Mutating a nanobody against a Lacticaseibacillus death-on-curing toxin

The target is a death-on-curing family toxin from a type II toxin-antitoxin system of Lacticaseibacillus.

Target sequence: MKYLSAASIIAINVRIQQRFGTTPSIRDAEALDYIVKSASQEVFGRVLYPEIEQLATFYLIKVTKKHVFNDANKRTALQSAVMFLDRNEYELKVDHQIRVAKQVVRIAQINGEPDSLRRETEMLVRESIIKL

Starting nanobody, numbered sequentially along the chain: EVQLVESGGGLVQAGGSLRLSCVASGITLSGRVLAWYRQPPGNERDWVATIDPKGTNYADSVKGRFTVSRDNAKNTLYLQMNSLEPEDTATYYCWDAQKDIWGQGTLVTVSS

Computed backbone of the complex, before any changes:
Amino acid sequence: MKYLSAASIIAINVRIQQRFGTTPSIRDAEALDYIVKSASQEVFGRVLYPEIEQLATFYLIKVTKKHVFNDANKRTALQSAVMFLDRNEYELKVDHQIRVAKQVVRIAQINGEPDSLRRETEMLVRESIIKL
Amino acid sequence: EVQLVESGGGLVQAGGSLRLSCVASGITLSGRVLAWYRQPPGNERDWVATIDPKGTNYADSVKGRFTVSRDNAKNTLYLQMNSLEPEDTATYYCWDAQKDIWGQGTLVTVSS
């Protein structure tokens, strides 16, 4: 499993902001540090997110909801998940890209991180990816 | 050609101070997202500090001891490191987010 670094997530946000002519800035770097360290976290000798769709969902939810950046958190979350999948030899099916983007909007609109949201998102990701 | 070159590393006793420099060529540091990372011996690269147009951010392990700054006239990024601990021993790297480029690193060794 190839995990994302804080640097790669920041670089994604910076490139999105520059594409739109806005000023990139980090709101909560501690939250980002927590996200990247938690991705590979183990409990009782087992990783918390052993499956590809589980870890992609972790990035989608956490980057969207933890407000790491002052702007473009949803777009950063989506592009981070795409980068993560690509690094692990998966890709998002072309006809699912809009569905996953809509799920990120839904993640942002729901209070908290209920288990139903996580399971819903994992199911969508599992349906939406293809192994290369 | 864009290049970042770190300097100022060395051996220091615990409780001591060092200032690291990162001189840039081929890019202007003003207005950029820049960071310091460190790689302890045998470990992965860890985030230390970030500076952007709106402010600075620090890892919990260095808050209150380290200060990141930039001097636009010298096109140089700095890391002031105070109250150094043996756990701070690492190779320190500067990084530019826009180009996604790293310097070659400067070694800091903190003895007990």

All structures and effects on binding described here come from computation and were not measured in experiments.

The first variant is D52P+P53V, in the nanobody's CDR2. D52 rests against target S25 and hydrogen bonds to the backbone of target I26, while P53 touches target T23. Here the pair sharply lowers predicted binding, and the starting design remains the current lead. No reliable binding geometry emerges. The change removes a polar side chain and shifts a rigid proline by one position, and either could disturb the loop's fit.

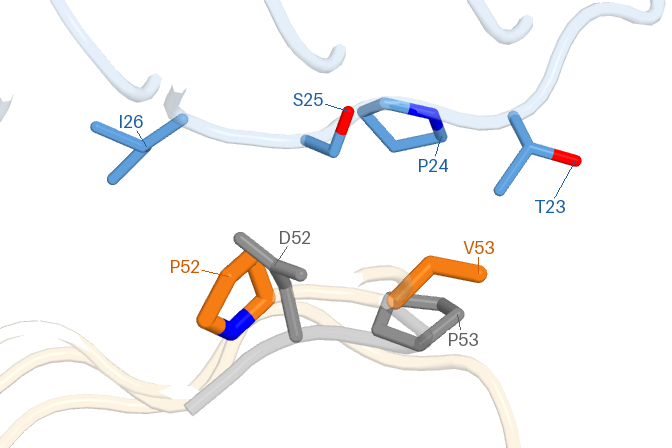
D52P+P53V laid onto the earlier pose, with old side chains in gray, new ones in orange and target T23, P24, S25 and I26 in blue. Dashes in these pictures mark polar contacts in a single prediction; the description keeps to bonds found in a majority of the models.

W95M changes a CDR3 tryptophan that lies against A7, I10 and A11 on a target helix. Upon this mutation, the complex is predicted to form far less readily, and the nanobody cannot be placed with confidence. Methionine is hydrophobic too, but its thin, flexible chain probably cannot cover the helix as a broad ring does.

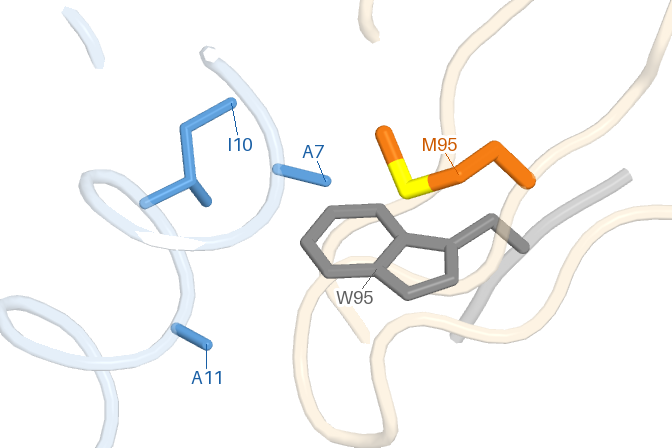
W95M beside target A7, I10 and A11.

V33Q replaces a CDR1 valine that contacts target V14 and P24. Swapped into the current lead, it impairs modelled binding. The new contacts are uncertain, but a longer, polar side chain is plausibly a poor match for two nonpolar neighbours.

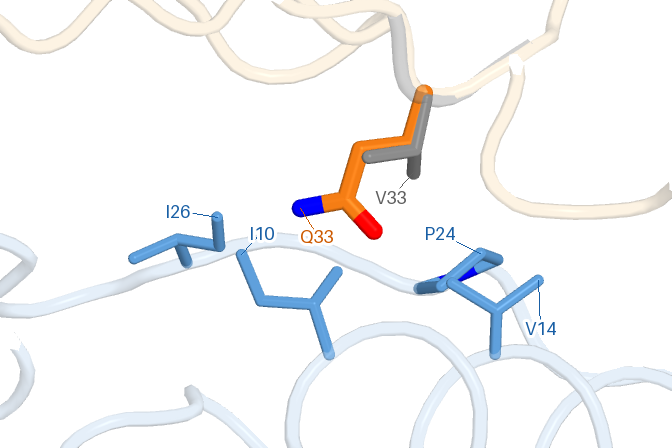
V33Q overlaid on the earlier pose, with target I10, V14, P24 and I26.

K54I alters a CDR2 lysine that leans on target S25. Predicted binding under K54I is greatly impaired. There is no dependable pose, and that single contact hardly explains so large a loss. A branched hydrophobic residue may suit this part of the loop poorly.

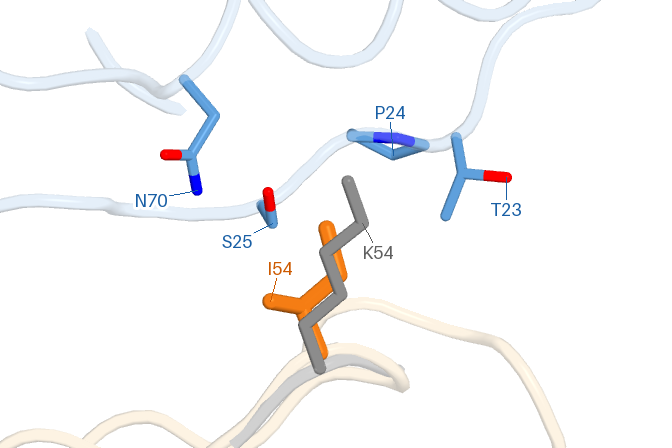
K54I on the earlier pose, near target T23, P24, S25 and N70.

D52S changes only the aspartate that meets target S25 and the I26 backbone. One would expect this variant to bind far more weakly than the current lead. Its placement is unresolved, though serine may be too short to reproduce the aspartate's hydrogen bond.

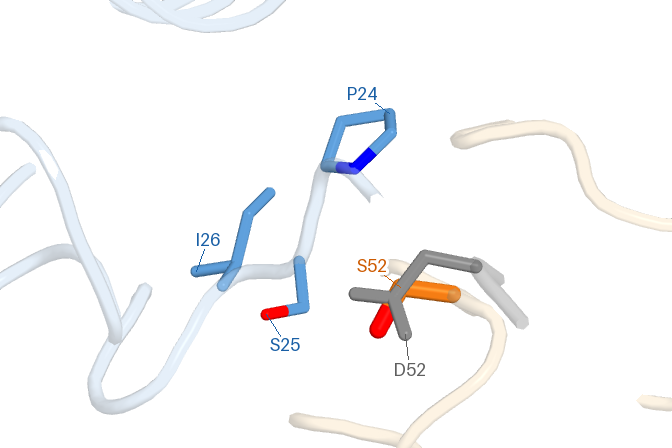
D52S next to target P24, S25 and I26.

Y58I+Q98H combines a CDR2 position that has no consistent target contact with a CDR3 glutamine that touches and hydrogen bonds to target Q18. Here the pair greatly raises predicted binding and becomes the current lead. H98 keeps a hydrogen bond to target Q18 and rests on target V14, while I58 only grazes target E30. Elsewhere, binder N57 gains a hydrogen bond to the backbone of target A29, the backbone of binder D60 gains one to target E30, and binder K63 loses its salt bridge to E30. A ring that can both pack and hydrogen bond seems well suited to position 98, but the gain cannot be assigned to either mutation alone.

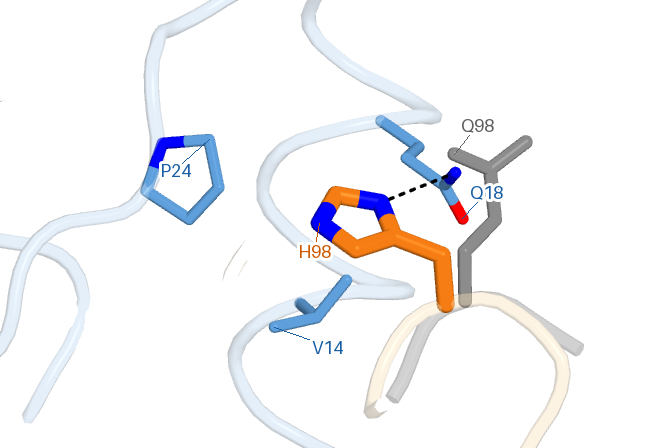
Q98H with target V14, Q18 and P24.

V33I+I58E enlarges the valine against target V14 and P24 and replaces the isoleucine that brushes target E30. With these mutations, the modelled complex forms far less readily and has no trustworthy geometry. The extra carbon at 33 could crowd the site, or the glutamate could be repelled by target E30, and this variant cannot separate the two.

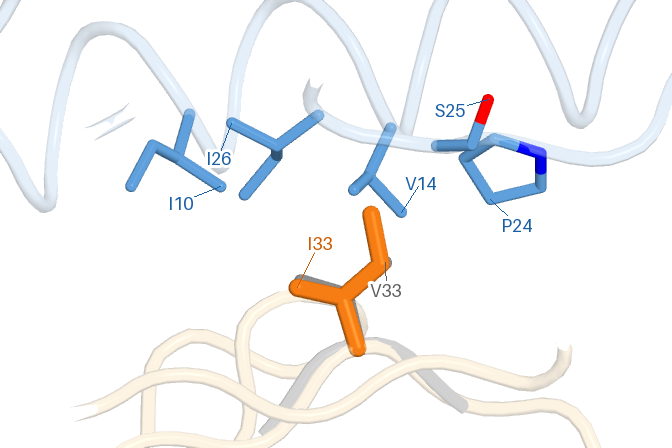
V33I superimposed on the earlier pose, among target I10, V14, P24, S25 and I26.

I58A trims that same isoleucine at the edge of target E30. Introduced into the current lead, it weakens predicted binding. Alanine makes no lasting contact with the target. So little contact is lost that the effect may be indirect, with isoleucine perhaps supporting the neighbouring binder residues.

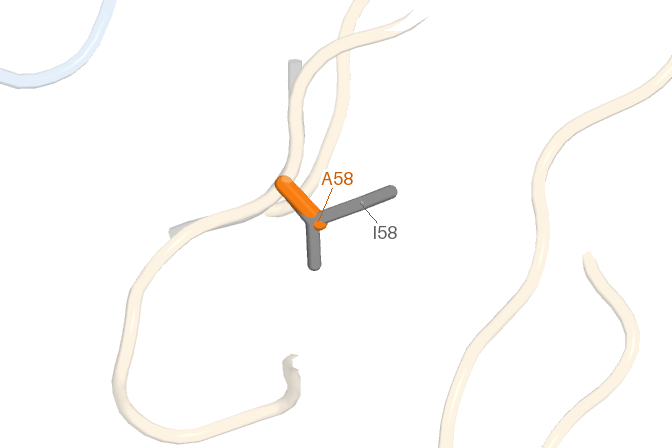
I58A, with no target residue close enough to be drawn.

D52Y puts an aromatic ring in place of the aspartate at target S25 and I26. Computed binding under D52Y is severely impaired, and no convincing pose is found. Tyrosine is probably too bulky for such a close approach to the target backbone.

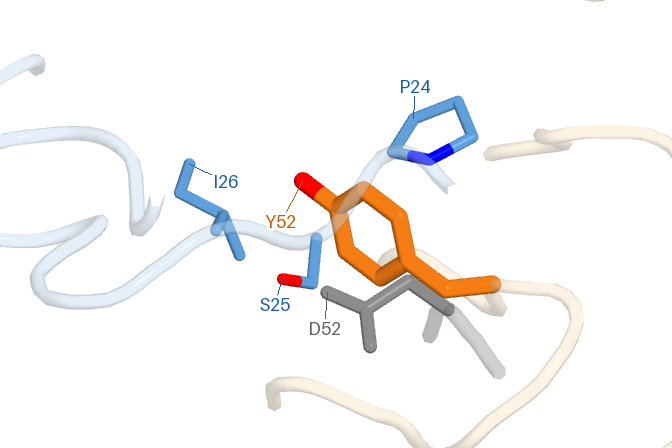
D52Y alongside target P24, S25 and I26.

D52N+A97V turns the same aspartate into its amide and enlarges a CDR3 alanine that touches target V14 in the starting design. One would expect this variant to bind much more weakly than the current lead. Its contacts cannot be read reliably. Altered charge and hydrogen bonding at 52, or crowding at 97, could be responsible.

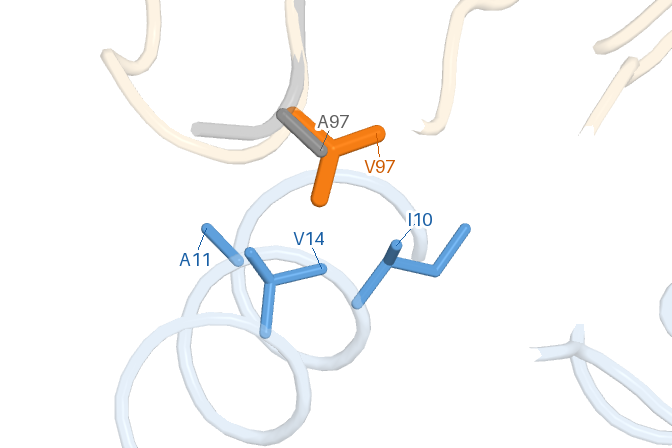
A97V placed on the earlier pose, facing target I10, A11 and V14.

G55N adds a side chain to a CDR2 glycine that has no regular contact with the target. Here the mutation raises predicted binding, and it joins I58 and H98 in the current lead. N55 hydrogen bonds to target S25 and to the backbone of target I26. Binder D52 also gains a hydrogen bond to S25, although binder D46 now sits near the like-charged target D33. The likely benefit is a fuller hydrogen bond network along the target loop, whose exposed polar groups suit a small amide.

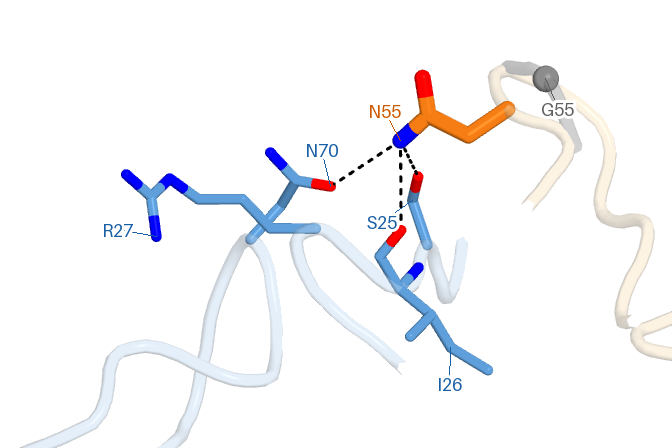
G55N with target S25, I26, R27 and N70.

N57D+W95Y changes two separate patches. N57 hydrogen bonds to the backbone of target I26 and A29 and rests on A29, while W95 covers target A7 and I10. Upon this double mutation, the complex is expected to form far less readily, with no well-defined arrangement. Aspartate lacks the amide's hydrogen bond donor and tyrosine offers less surface than tryptophan, so either or both may be at fault.

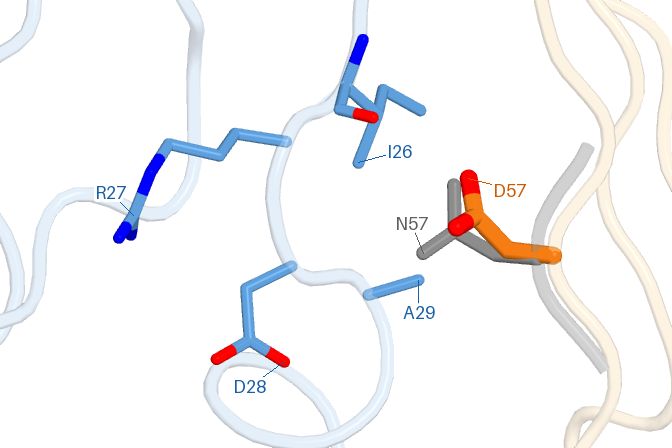
N57D laid over the earlier pose, by target I26, R27, D28 and A29.

V33K+D52N replaces the valine against target V14 and P24, along with the aspartate that now bonds to both target S25 and the I26 backbone. Swapped into the current lead, the pair badly impairs predicted binding and leaves the pose uncertain. A charge in the nonpolar site at 33 is probably costly. D52N may contribute as well, but both variants containing it carry a second mutation.

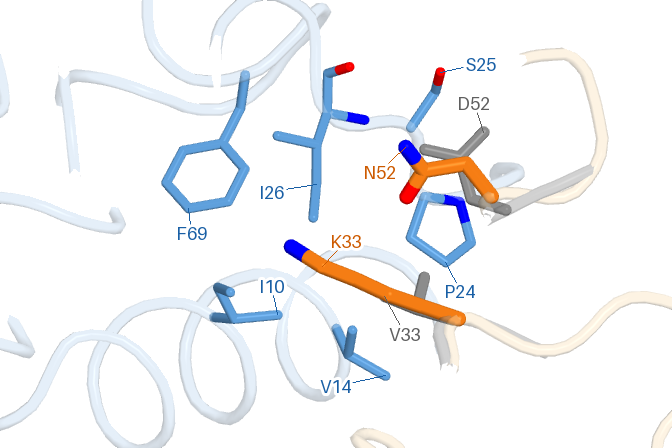
V33K+D52N on the earlier pose, with target I10, V14, P24, S25, I26 and F69.

V33T+H98L makes that valine more polar without much change in size, and replaces the histidine that touches target V14 and bonds to target Q18. Modelled binding under this pair is strongly impaired. T33 keeps target V14 but loses P24. L98 lies against target V14 and Q18 and bonds through its backbone to target R15, but the hydrogen bond to Q18 is gone. Among other shifts, binder D52 loses its hydrogen bond to target S25. The new contacts apparently do not make up for these losses, though the blame cannot be divided between the mutations.

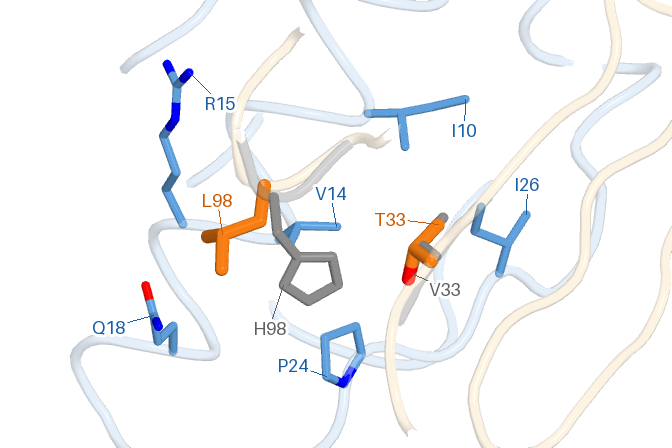
V33T+H98L amid target I10, V14, R15, Q18, P24 and I26.

N57R lengthens the residue that bonds to the backbone of target I26 and A29 and gives it a positive charge. One would expect it to bind far more weakly than the current lead. Arginine still touches target A29, but its backbone partners are now I26 and R27. Binder D52 loses its hydrogen bond to target S25, and binder D46 loses both a salt bridge to target K37 and its unfavourable proximity to target D33. The long side chain may nudge the wider interface out of register even while making hydrogen bonds of its own.

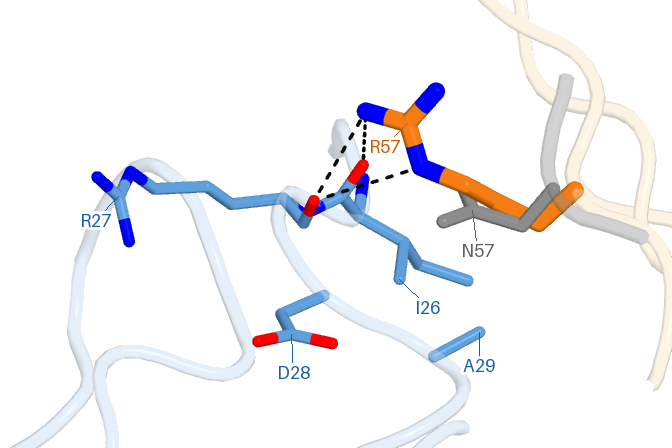
N57R near target I26, R27, D28 and A29.

T50Y replaces a CDR2 threonine whose only target contact is I26. Here the mutation greatly raises predicted binding and is carried into the current lead. Y50 reaches target I10 and A29 as well as I26, and binder K54 picks up a contact with target T23. The ring probably fills nonpolar space between the target's helices and loop that threonine leaves open.

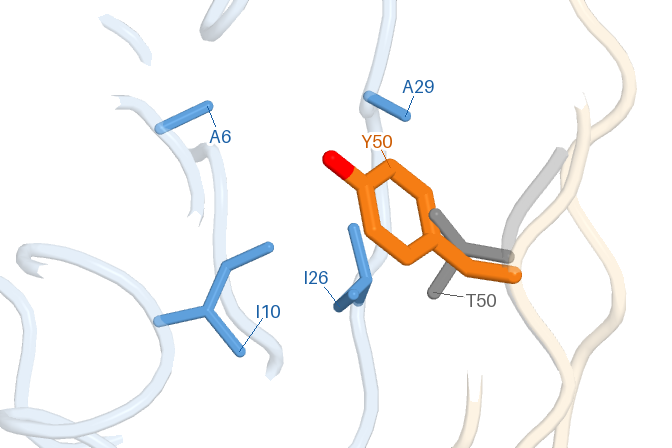
T50Y with target A6, I10, I26 and A29.

P53M exchanges the CDR2 proline that rests on target T23. Upon P53M, the complex is predicted to form about as readily, and the current lead keeps its proline. Methionine also touches T23, while binder K54 loses its contact there. This suggests that proline's rigidity is not essential at 53.

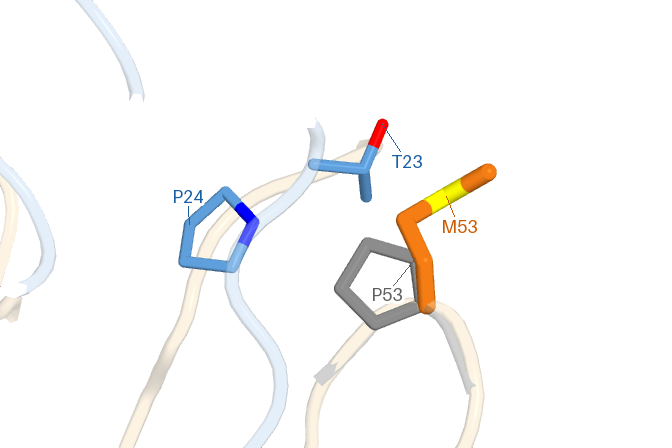
P53M beside target T23 and P24.

Y50T+H98N removes the tyrosine spanning target I10, I26 and A29, together with the histidine at target V14 and Q18. Put into the current lead, the pair sharply reduces predicted binding. T50 reaches only I26, and N98 touches V14 without bonding to Q18. The earlier comparison of threonine and tyrosine makes the lost ring a likely cause, while the share due to H98N is unknown.

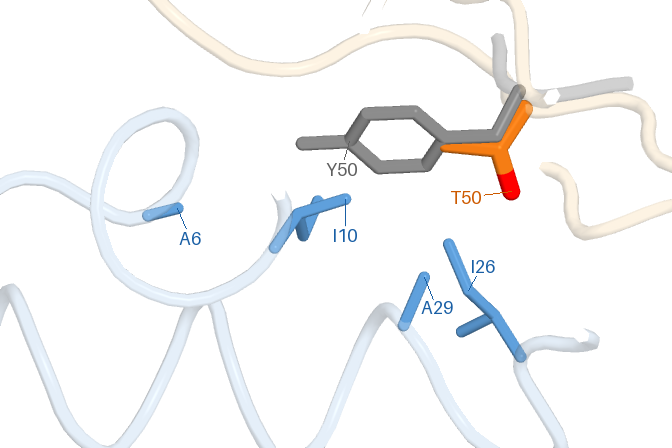
Y50T with target A6, I10, I26 and A29.

The best design overall is T50Y+G55N+Y58I+Q98H, which has a confidently modelled interface and is predicted to bind far better than the starting nanobody.

Final sequence: EVQLVESGGGLVQAGGSLRLSCVASGITLSGRVLAWYRQPPGNERDWVAYIDPKNTNIADSVKGRFTVSRDNAKNTLYLQMNSLEPEDTATYYCWDAHKDIWGQGTLVTVSS

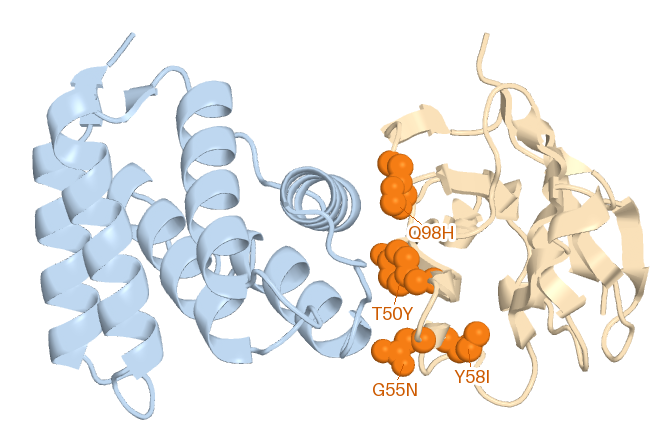
The whole final complex, with the target in pale blue, the binder in pale orange and the side chains that differ from the start as orange spheres.

Against this target, the predictions favor a binder that covers the nonpolar helical surface with rings and meets the adjoining loop with short polar side chains. On the helical side, that means tryptophan at 95 over target A7 and I10, tyrosine at 50 bridging target I10, I26 and A29, and a compact valine at 33 against target V14 and P24. Histidine at 98, which packs on target V14 and bonds to target Q18, is favored in combination with isoleucine at 58. Framework residues W47, D60 and W102 add contacts with target A29, E30, D33 and A7, though their importance is untested.

Along the target stretch from S25 to A29, the predictions favor aspartate at binder position 52 and asparagines at 55 and 57, which hydrogen bond largely to the target backbone. Position 53 accepts proline or methionine. Every variant that replaces binder V33, D52, N57 or W95 is predicted to bind worse, although many of these carry a second mutation. The clearest things to avoid are those seen alone: glutamine at 33, serine or tyrosine at 52, isoleucine at 54, arginine at 57, alanine at 58 and methionine at 95.